A glutaredoxin domain-containing protein from Triparma poses a mixed chemical problem: the site considered here scatters valines, a methionine and a proline among glutamates, so a binder must cover nonpolar surface while accommodating negative charge. The binder is a 115-residue nanobody. All structures are modelled, and each verdict reflects a computed assessment of the interface rather than a measured affinity.

Target sequence: MSSRTNRILLLVSENGGSTSAQQGNTRRCTDLLAAKKVCYTTVDGADVSQKSVRDRLFGISGVRGNYPQMFVMVEGSMEKVEFLGSWEKIEEMNELNDLPEEVLTKNPELVTLDMVFNECESTEK

Starting nanobody: QLQLVESGGGLVQAGGSMRLSCAASRNTVDYWVGWHRQAPGKQRELVAKIKGDLSLYADSVKGRFTISRDNTKNTVYLQMNSLKVEDTAVYYCAAYNSAENRSYWGQGTQVTVSS

Numbering is sequential along each chain, not by an antibody scheme. At the start, the nanobody's CDR2 reaches from a target strand carrying Glu82 to a helix carrying Met115, Val116 and Glu119. CDR1, CDR2, CDR3 and the framework all meet the target loop from Pro108 to Val111. Each variant is made from, and compared with, the best design so far, called the template. Swapped residues always belong to the nanobody.

Leucine in place of Lys51 reduces predicted binding. Both CDR2 side chains only graze target Glu82, so direct contacts do not explain the drop, although losing a positive charge near that acid may.

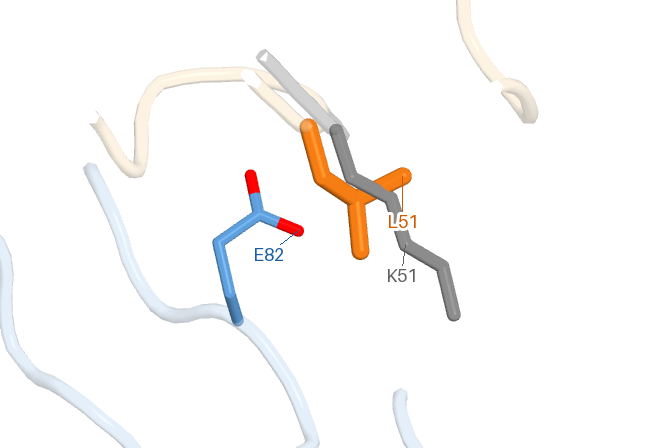
Leucine in place of Lys51 beside target Glu82, with the old side chain gray, the new one orange and the target blue. Only one of the repeated predictions is pictured each time, with dashes for its possible hydrogen bonds; the description keeps to bonds found in a majority of the models.

Glutamine in place of Asp53, histidine in place of Tyr57 and arginine in place of Tyr96 leave the ranking about the same. In CDR2, Gln53 keeps target Lys80 and adds packing and a backbone hydrogen bond with Glu82. Positions 57 and 96 retain their target partners, Glu119 and Glu109. Despite further new contacts elsewhere, there is no net gain, and the template stays.

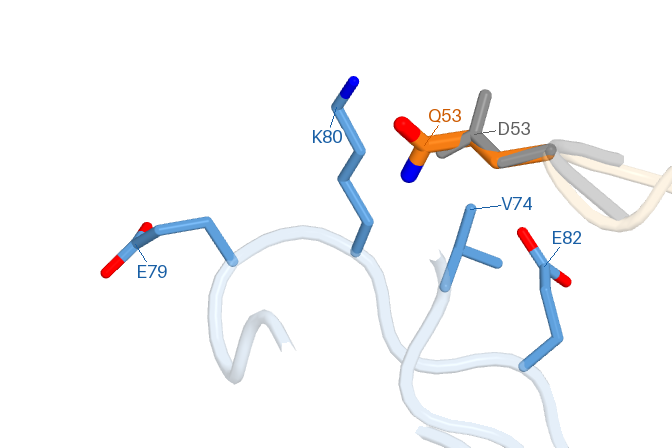
Glutamine in place of Asp53, with target Val74, Glu79, Lys80 and Glu82.

With asparagine in place of Asp53, isoleucine in place of Leu54 and arginine in place of Ser103, the variant ranks far worse. In the template, Asp53 rests on target Lys80, Leu54 covers target Val72, Val74 and Glu82, and Ser103 of CDR3 skims target Glu109. The variant cannot be placed reliably, and no single swap can be blamed.

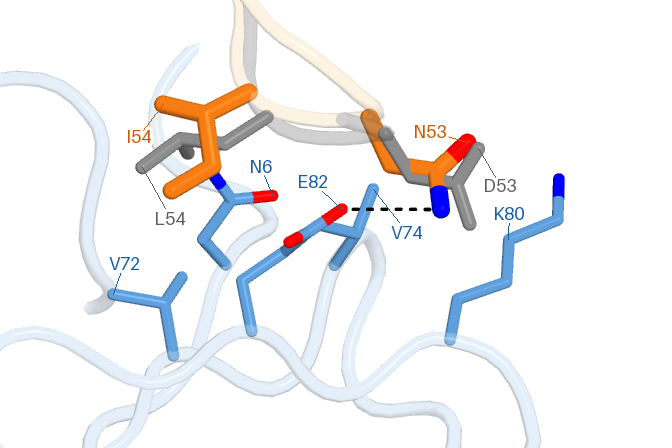
Asparagine in place of Asp53 and isoleucine in place of Leu54, near target Val72, Val74, Lys80 and Glu82.

Alanine in place of Ser55 improves predicted binding, and the variant becomes the template. This CDR2 position hardly reaches target Glu119 with or without its hydroxyl, so the contacts leave the gain unexplained.

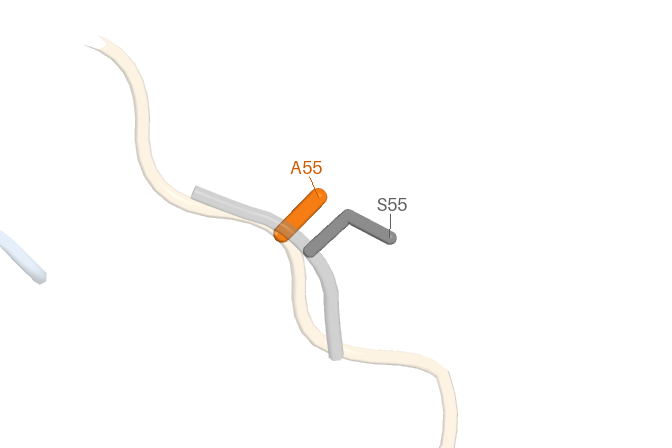
Alanine in place of Ser55, with no target residue near enough to draw.

Leucine in place of Lys49 ranks worse. The CDR2 lysine donates hydrogen bonds to the target backbone at Pro108 and Leu110. Leucine has no side-chain donor, and the nanobody adopts a different pose, with Leu49 against target Leu99.

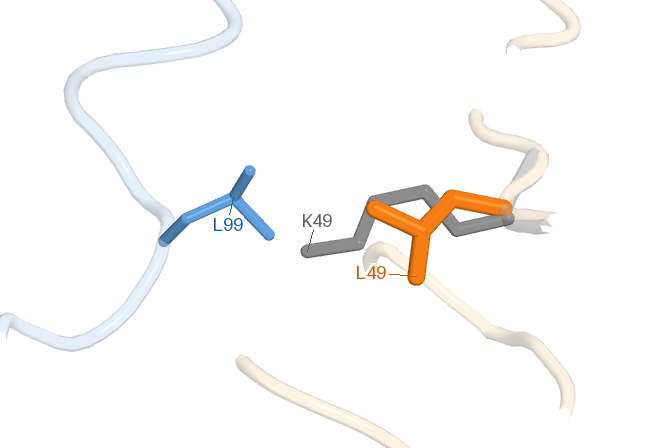
Leucine in place of Lys49 near target Leu99, with the old binder laid onto the new pose.

Tryptophan in place of Leu54, asparagine in place of Ala55 and histidine in place of Tyr57 greatly reduce predicted binding. No dependable complex emerges. An indole may be too bulky for leucine's seat on target Val72 and Val74, but the three CDR2 swaps are not separated.

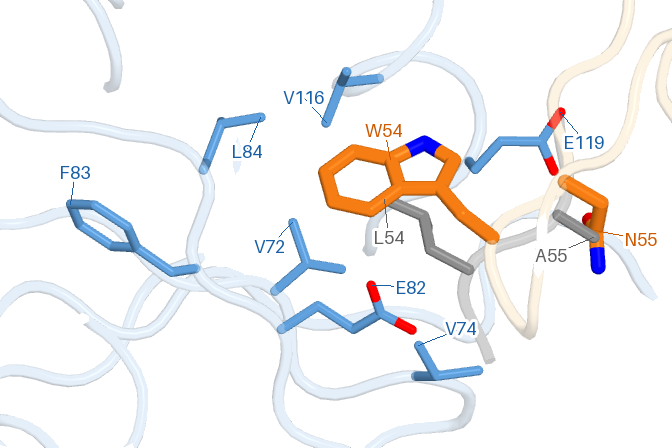
Tryptophan in place of Leu54 and asparagine in place of Ala55, with target residues including Val72, Val74, Glu82 and Glu119.

With threonine in place of Lys49, predicted binding is sharply reduced. The pose changes, and Thr49 only brushes target Leu99. Its hydroxyl can donate a hydrogen bond, but the side chain is probably too short to reach the loop carbonyls that lysine holds.

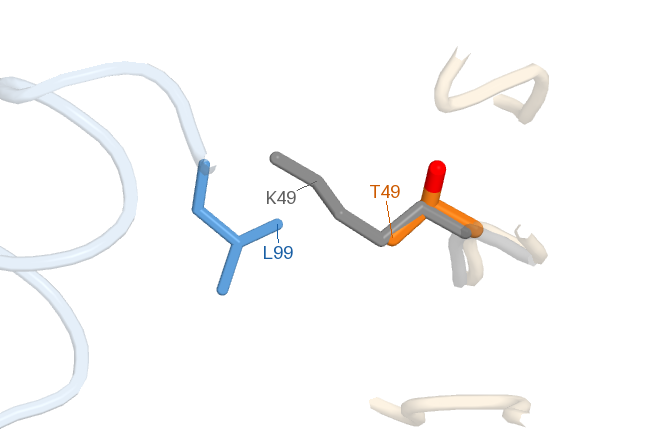
Threonine in place of Lys49 near target Leu99, with the old binder overlaid on the new pose.

A variant carrying threonine in place of Ala55, tryptophan in place of Tyr96 and aspartate in place of Ser103 ranks far worse. Thr55 remains peripheral, Trp96 lies on target Glu109, and Asp103 meets target Pro108. In the framework, His36 loses that proline while Arg44 gains target Thr105. Repulsion between the new aspartate and target Glu109 is plausible, though not tested alone.

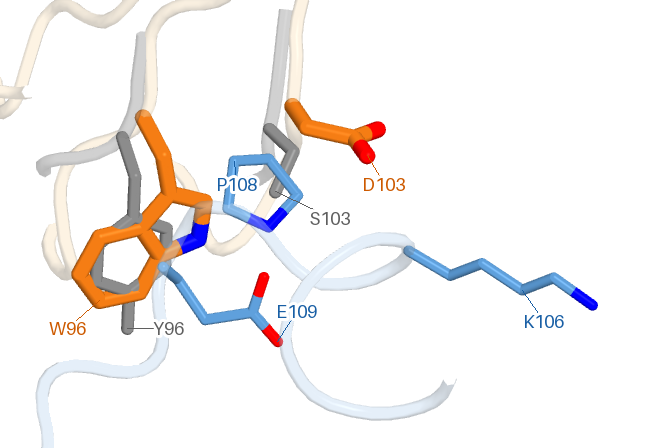
Aspartate in place of Ser103 and tryptophan in place of Tyr96, with target Lys106, Pro108 and Glu109.

Phenylalanine in place of Tyr96 leaves predicted binding essentially unchanged and is not kept. Either CDR3 ring lies against target Glu109, suggesting that the tyrosine hydroxyl contributes little.

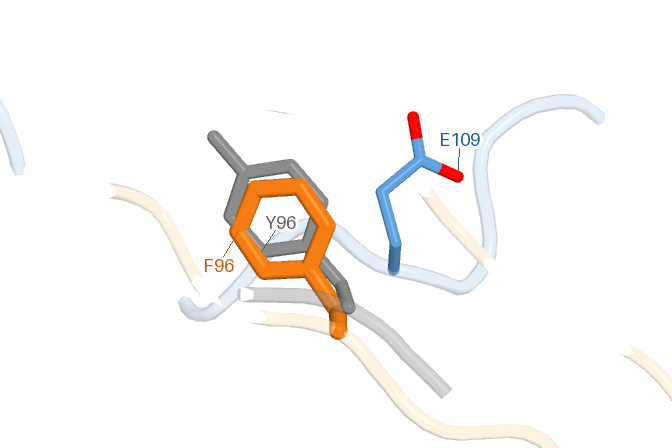
Phenylalanine in place of Tyr96 beside target Glu109.

Isoleucine in place of Lys49 ranks far worse. Its branched hydrocarbon cannot reproduce the hydrogen bonds to the backbone of target Pro108 and Leu110, which may be why the nanobody's placement becomes uncertain.

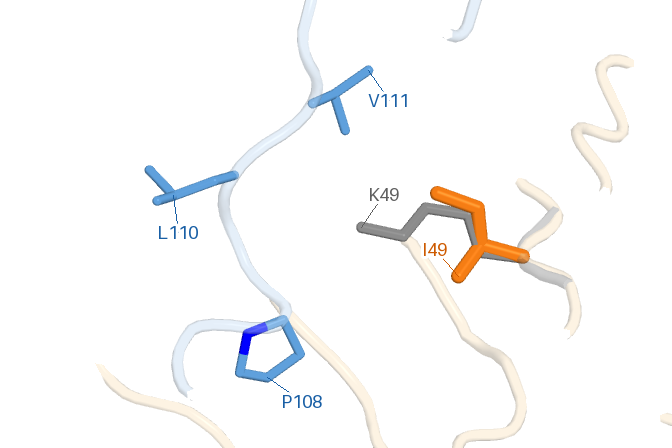
Isoleucine in place of Lys49, laid onto the template's pose, with target Pro108, Leu110 and Val111.

Lysine in place of Gly52 makes no clear difference to the ranking, so glycine stays. The added CDR2 side chain contacts target Glu82 while the nanobody's Leu54 gives up that contact, an apparently even trade.

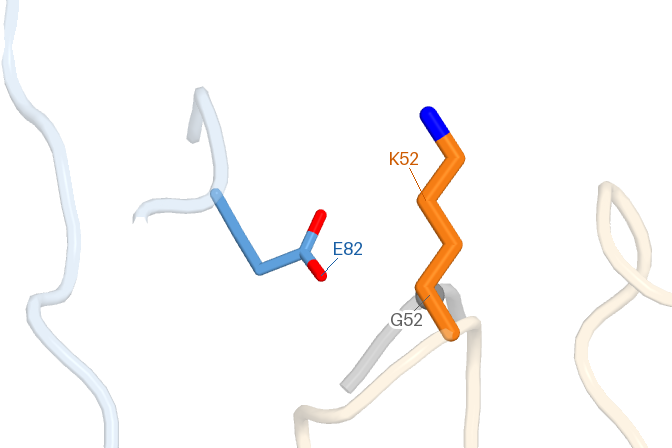
Lysine in place of Gly52 beside target Glu82.

Histidine in place of Leu56 greatly reduces predicted binding. This CDR2 leucine covers Met115 and Val116 of the target helix. Histidine stays on Met115 and hydrogen-bonds to its backbone and to target Glu119, but leaves Val116. The polar bonds seem a poor substitute for nonpolar coverage.

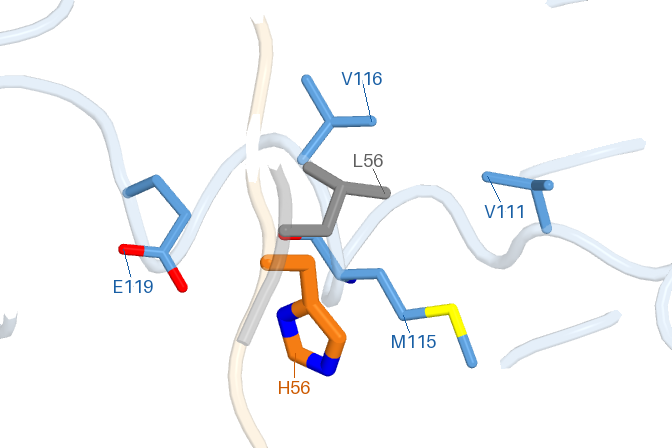
Histidine in place of Leu56, with target Val111, Met115, Val116 and Glu119.

Arginine in place of Lys51 ranks better and joins Ala55 in the template. Where lysine only grazes target Glu82, the longer arginine hydrogen-bonds to the backbone of target Phe83, and framework Gln43 picks up target Thr105. The guanidinium probably helps by reaching the strand while preserving the positive charge that leucine lacks.

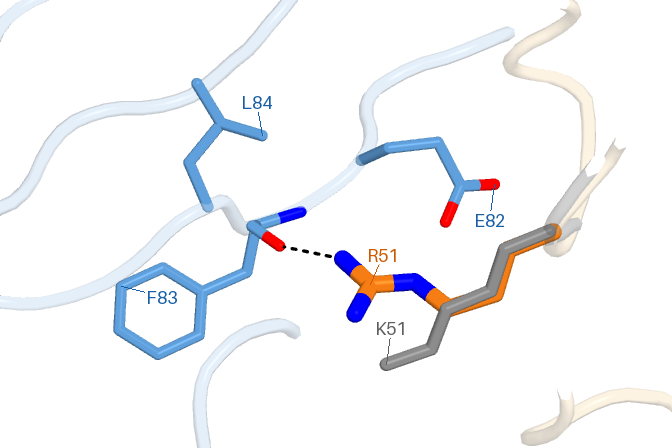
Arginine in place of Lys51, with target Glu82, Phe83 and Leu84.

With isoleucine in place of Ala55 and phenylalanine in place of both Tyr57 and Tyr96, predicted binding is reduced. The contacts offer no explanation: position 55 stays marginal, Phe57 keeps the backbone hydrogen bond to target Glu119, and Phe96 remains on target Glu109. Since Phe96 alone is neutral on an earlier template, the CDR2 swaps are the likelier cause.

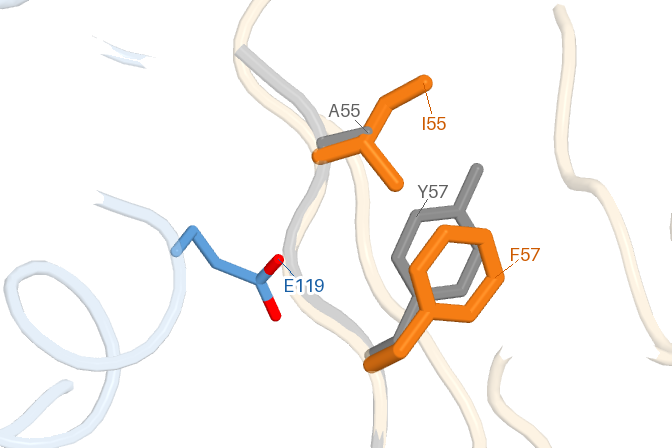
Phenylalanine in place of Tyr57 and isoleucine in place of Ala55, near target Glu119.

Tyrosine in place of Lys49 gives a much worse ranking. In this template, the lysine bonds to the backbone of target Pro108 and lies along Val111. The tyrosine variant has no reliable pose, suggesting that a rigid, neutral phenol cannot stand in for a flexible chain ending in an amine.

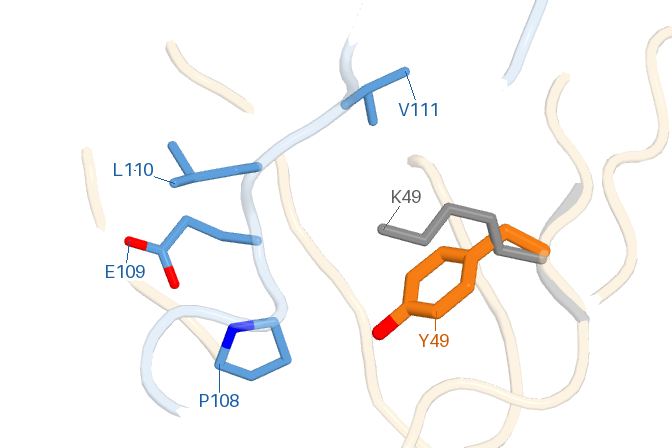
Tyrosine in place of Lys49, laid onto the template's pose, with target Pro108 through Val111.

Isoleucine in place of Leu56, arginine in place of Tyr57 and proline in place of Tyr96 improve predicted binding, and all three enter the template. Ile56 keeps target Met115 and Val116 and extends to Val111 and Glu119. Arg57 retains the backbone hydrogen bond to target Glu119 and takes over the salt bridge to it from framework Lys62. Pro96 still touches target Glu109, while the nanobody's Lys49, Ala94 and Ser103 close onto target Pro108, and Gln43 leaves target Thr105. Broader packing and the new charge pairing could both contribute, but the credit belongs to the set.

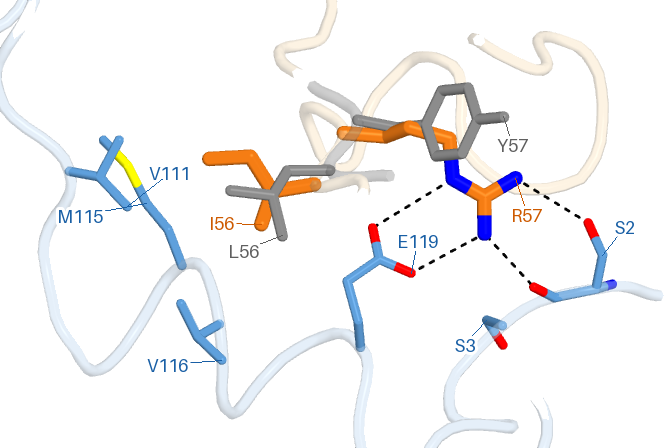
Isoleucine in place of Leu56 and arginine in place of Tyr57, with target residues including Val111, Met115, Val116 and Glu119.

Proline in place of Arg51 ranks far worse. The side chain that bonds to the backbone of target Phe83 is gone, and no trustworthy pose remains. Proline may also distort the CDR2 backbone.

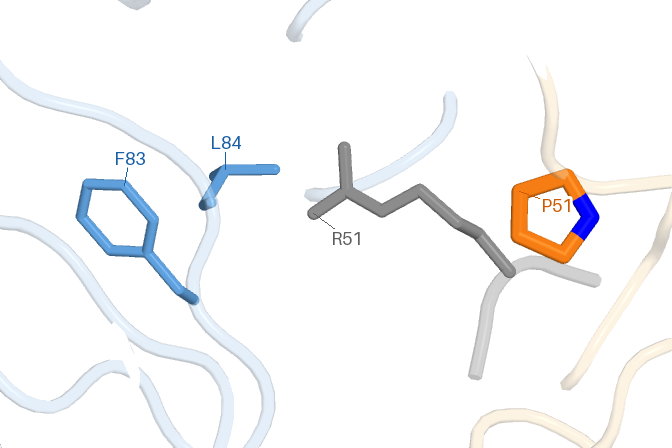
Proline in place of Arg51, with target Phe83 and Leu84.

With glutamate in place of Pro96, predicted binding is about unchanged, and proline is retained. Glu96 contacts target Pro108 as well as Glu109, while the nanobody's Lys49 and Ala94 lose their packing on Pro108 and Lys49 loses its bond to target Leu110. That even an acid is tolerated beside target Glu109 suggests a permissive position.

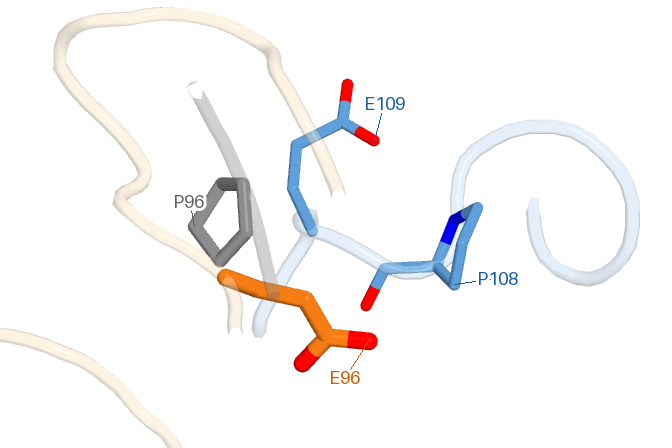
Glutamate in place of Pro96, with target Pro108 and Glu109.

Methionine in place of Arg51, aspartate in place of Leu54 and leucine in place of Arg57 sharply reduce predicted binding. The complex cannot be modelled with confidence. The swaps remove the arginines that engage target Phe83 and Glu119, and put an acid where leucine meets target Val72 and Glu82. Any of these could be responsible.

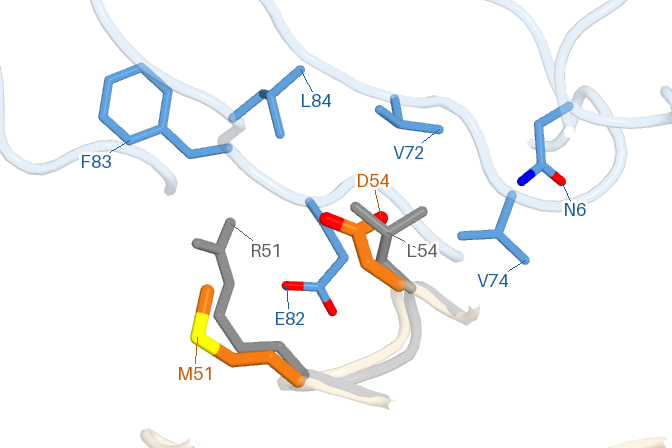
Aspartate in place of Leu54 and methionine in place of Arg51, laid onto the template's pose, near target Val72, Val74, Glu82 and Phe83.

The best design carries Arg51, Ala55, Ile56, Arg57 and Pro96. It ranks far better than the start, and its interface is predicted with confidence.

Best design: QLQLVESGGGLVQAGGSMRLSCAASRNTVDYWVGWHRQAPGKQRELVAKIRGDLAIRADSVKGRFTISRDNTKNTVYLQMNSLKVEDTAVYYCAAPNSAENRSYWGQGTQVTVSS

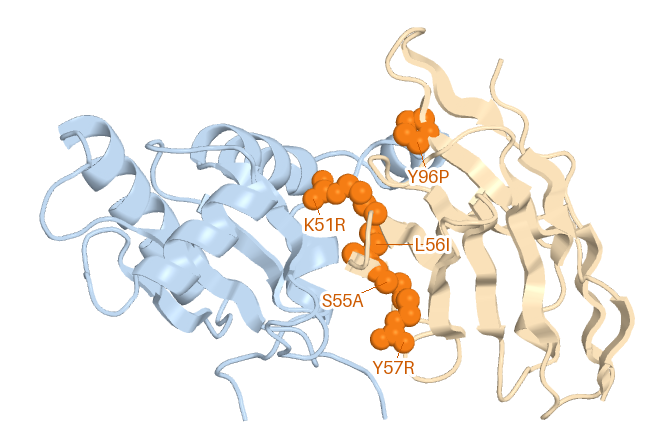
The whole final complex, with the target pale blue, the binder pale orange and side chains that differ from the start as orange spheres.

The predictions favor an interface carried mainly by CDR2, with long cationic side chains at the polar contacts: Lys49 on the target backbone at Pro108 and Leu110, Arg51 on the backbone of target Phe83, and Arg57 paired with target Glu119. Between them they favor aliphatic residues, with Leu54 on target Val72 and Ile56 across target Val111, Met115 and Val116, plus a small alanine at 55. Support for Leu54, Ile56 and Arg57 specifically comes from combined swaps. The nanobody's Trp32, Ala94, Ser103 and Trp105 complete the packing around the target loop, where position 96 accepts varied side chains.

The predictions disfavor nonpolar, short or aromatic replacements for Lys49, leucine or proline at 51, and histidine at 56. Less certainly, they disfavor a bulky or acidic residue at 54 and a charged one at 103. Extra contacts alone do not assure a better ranking, particularly when hydrogen bonds come at the cost of covering the target's nonpolar patch.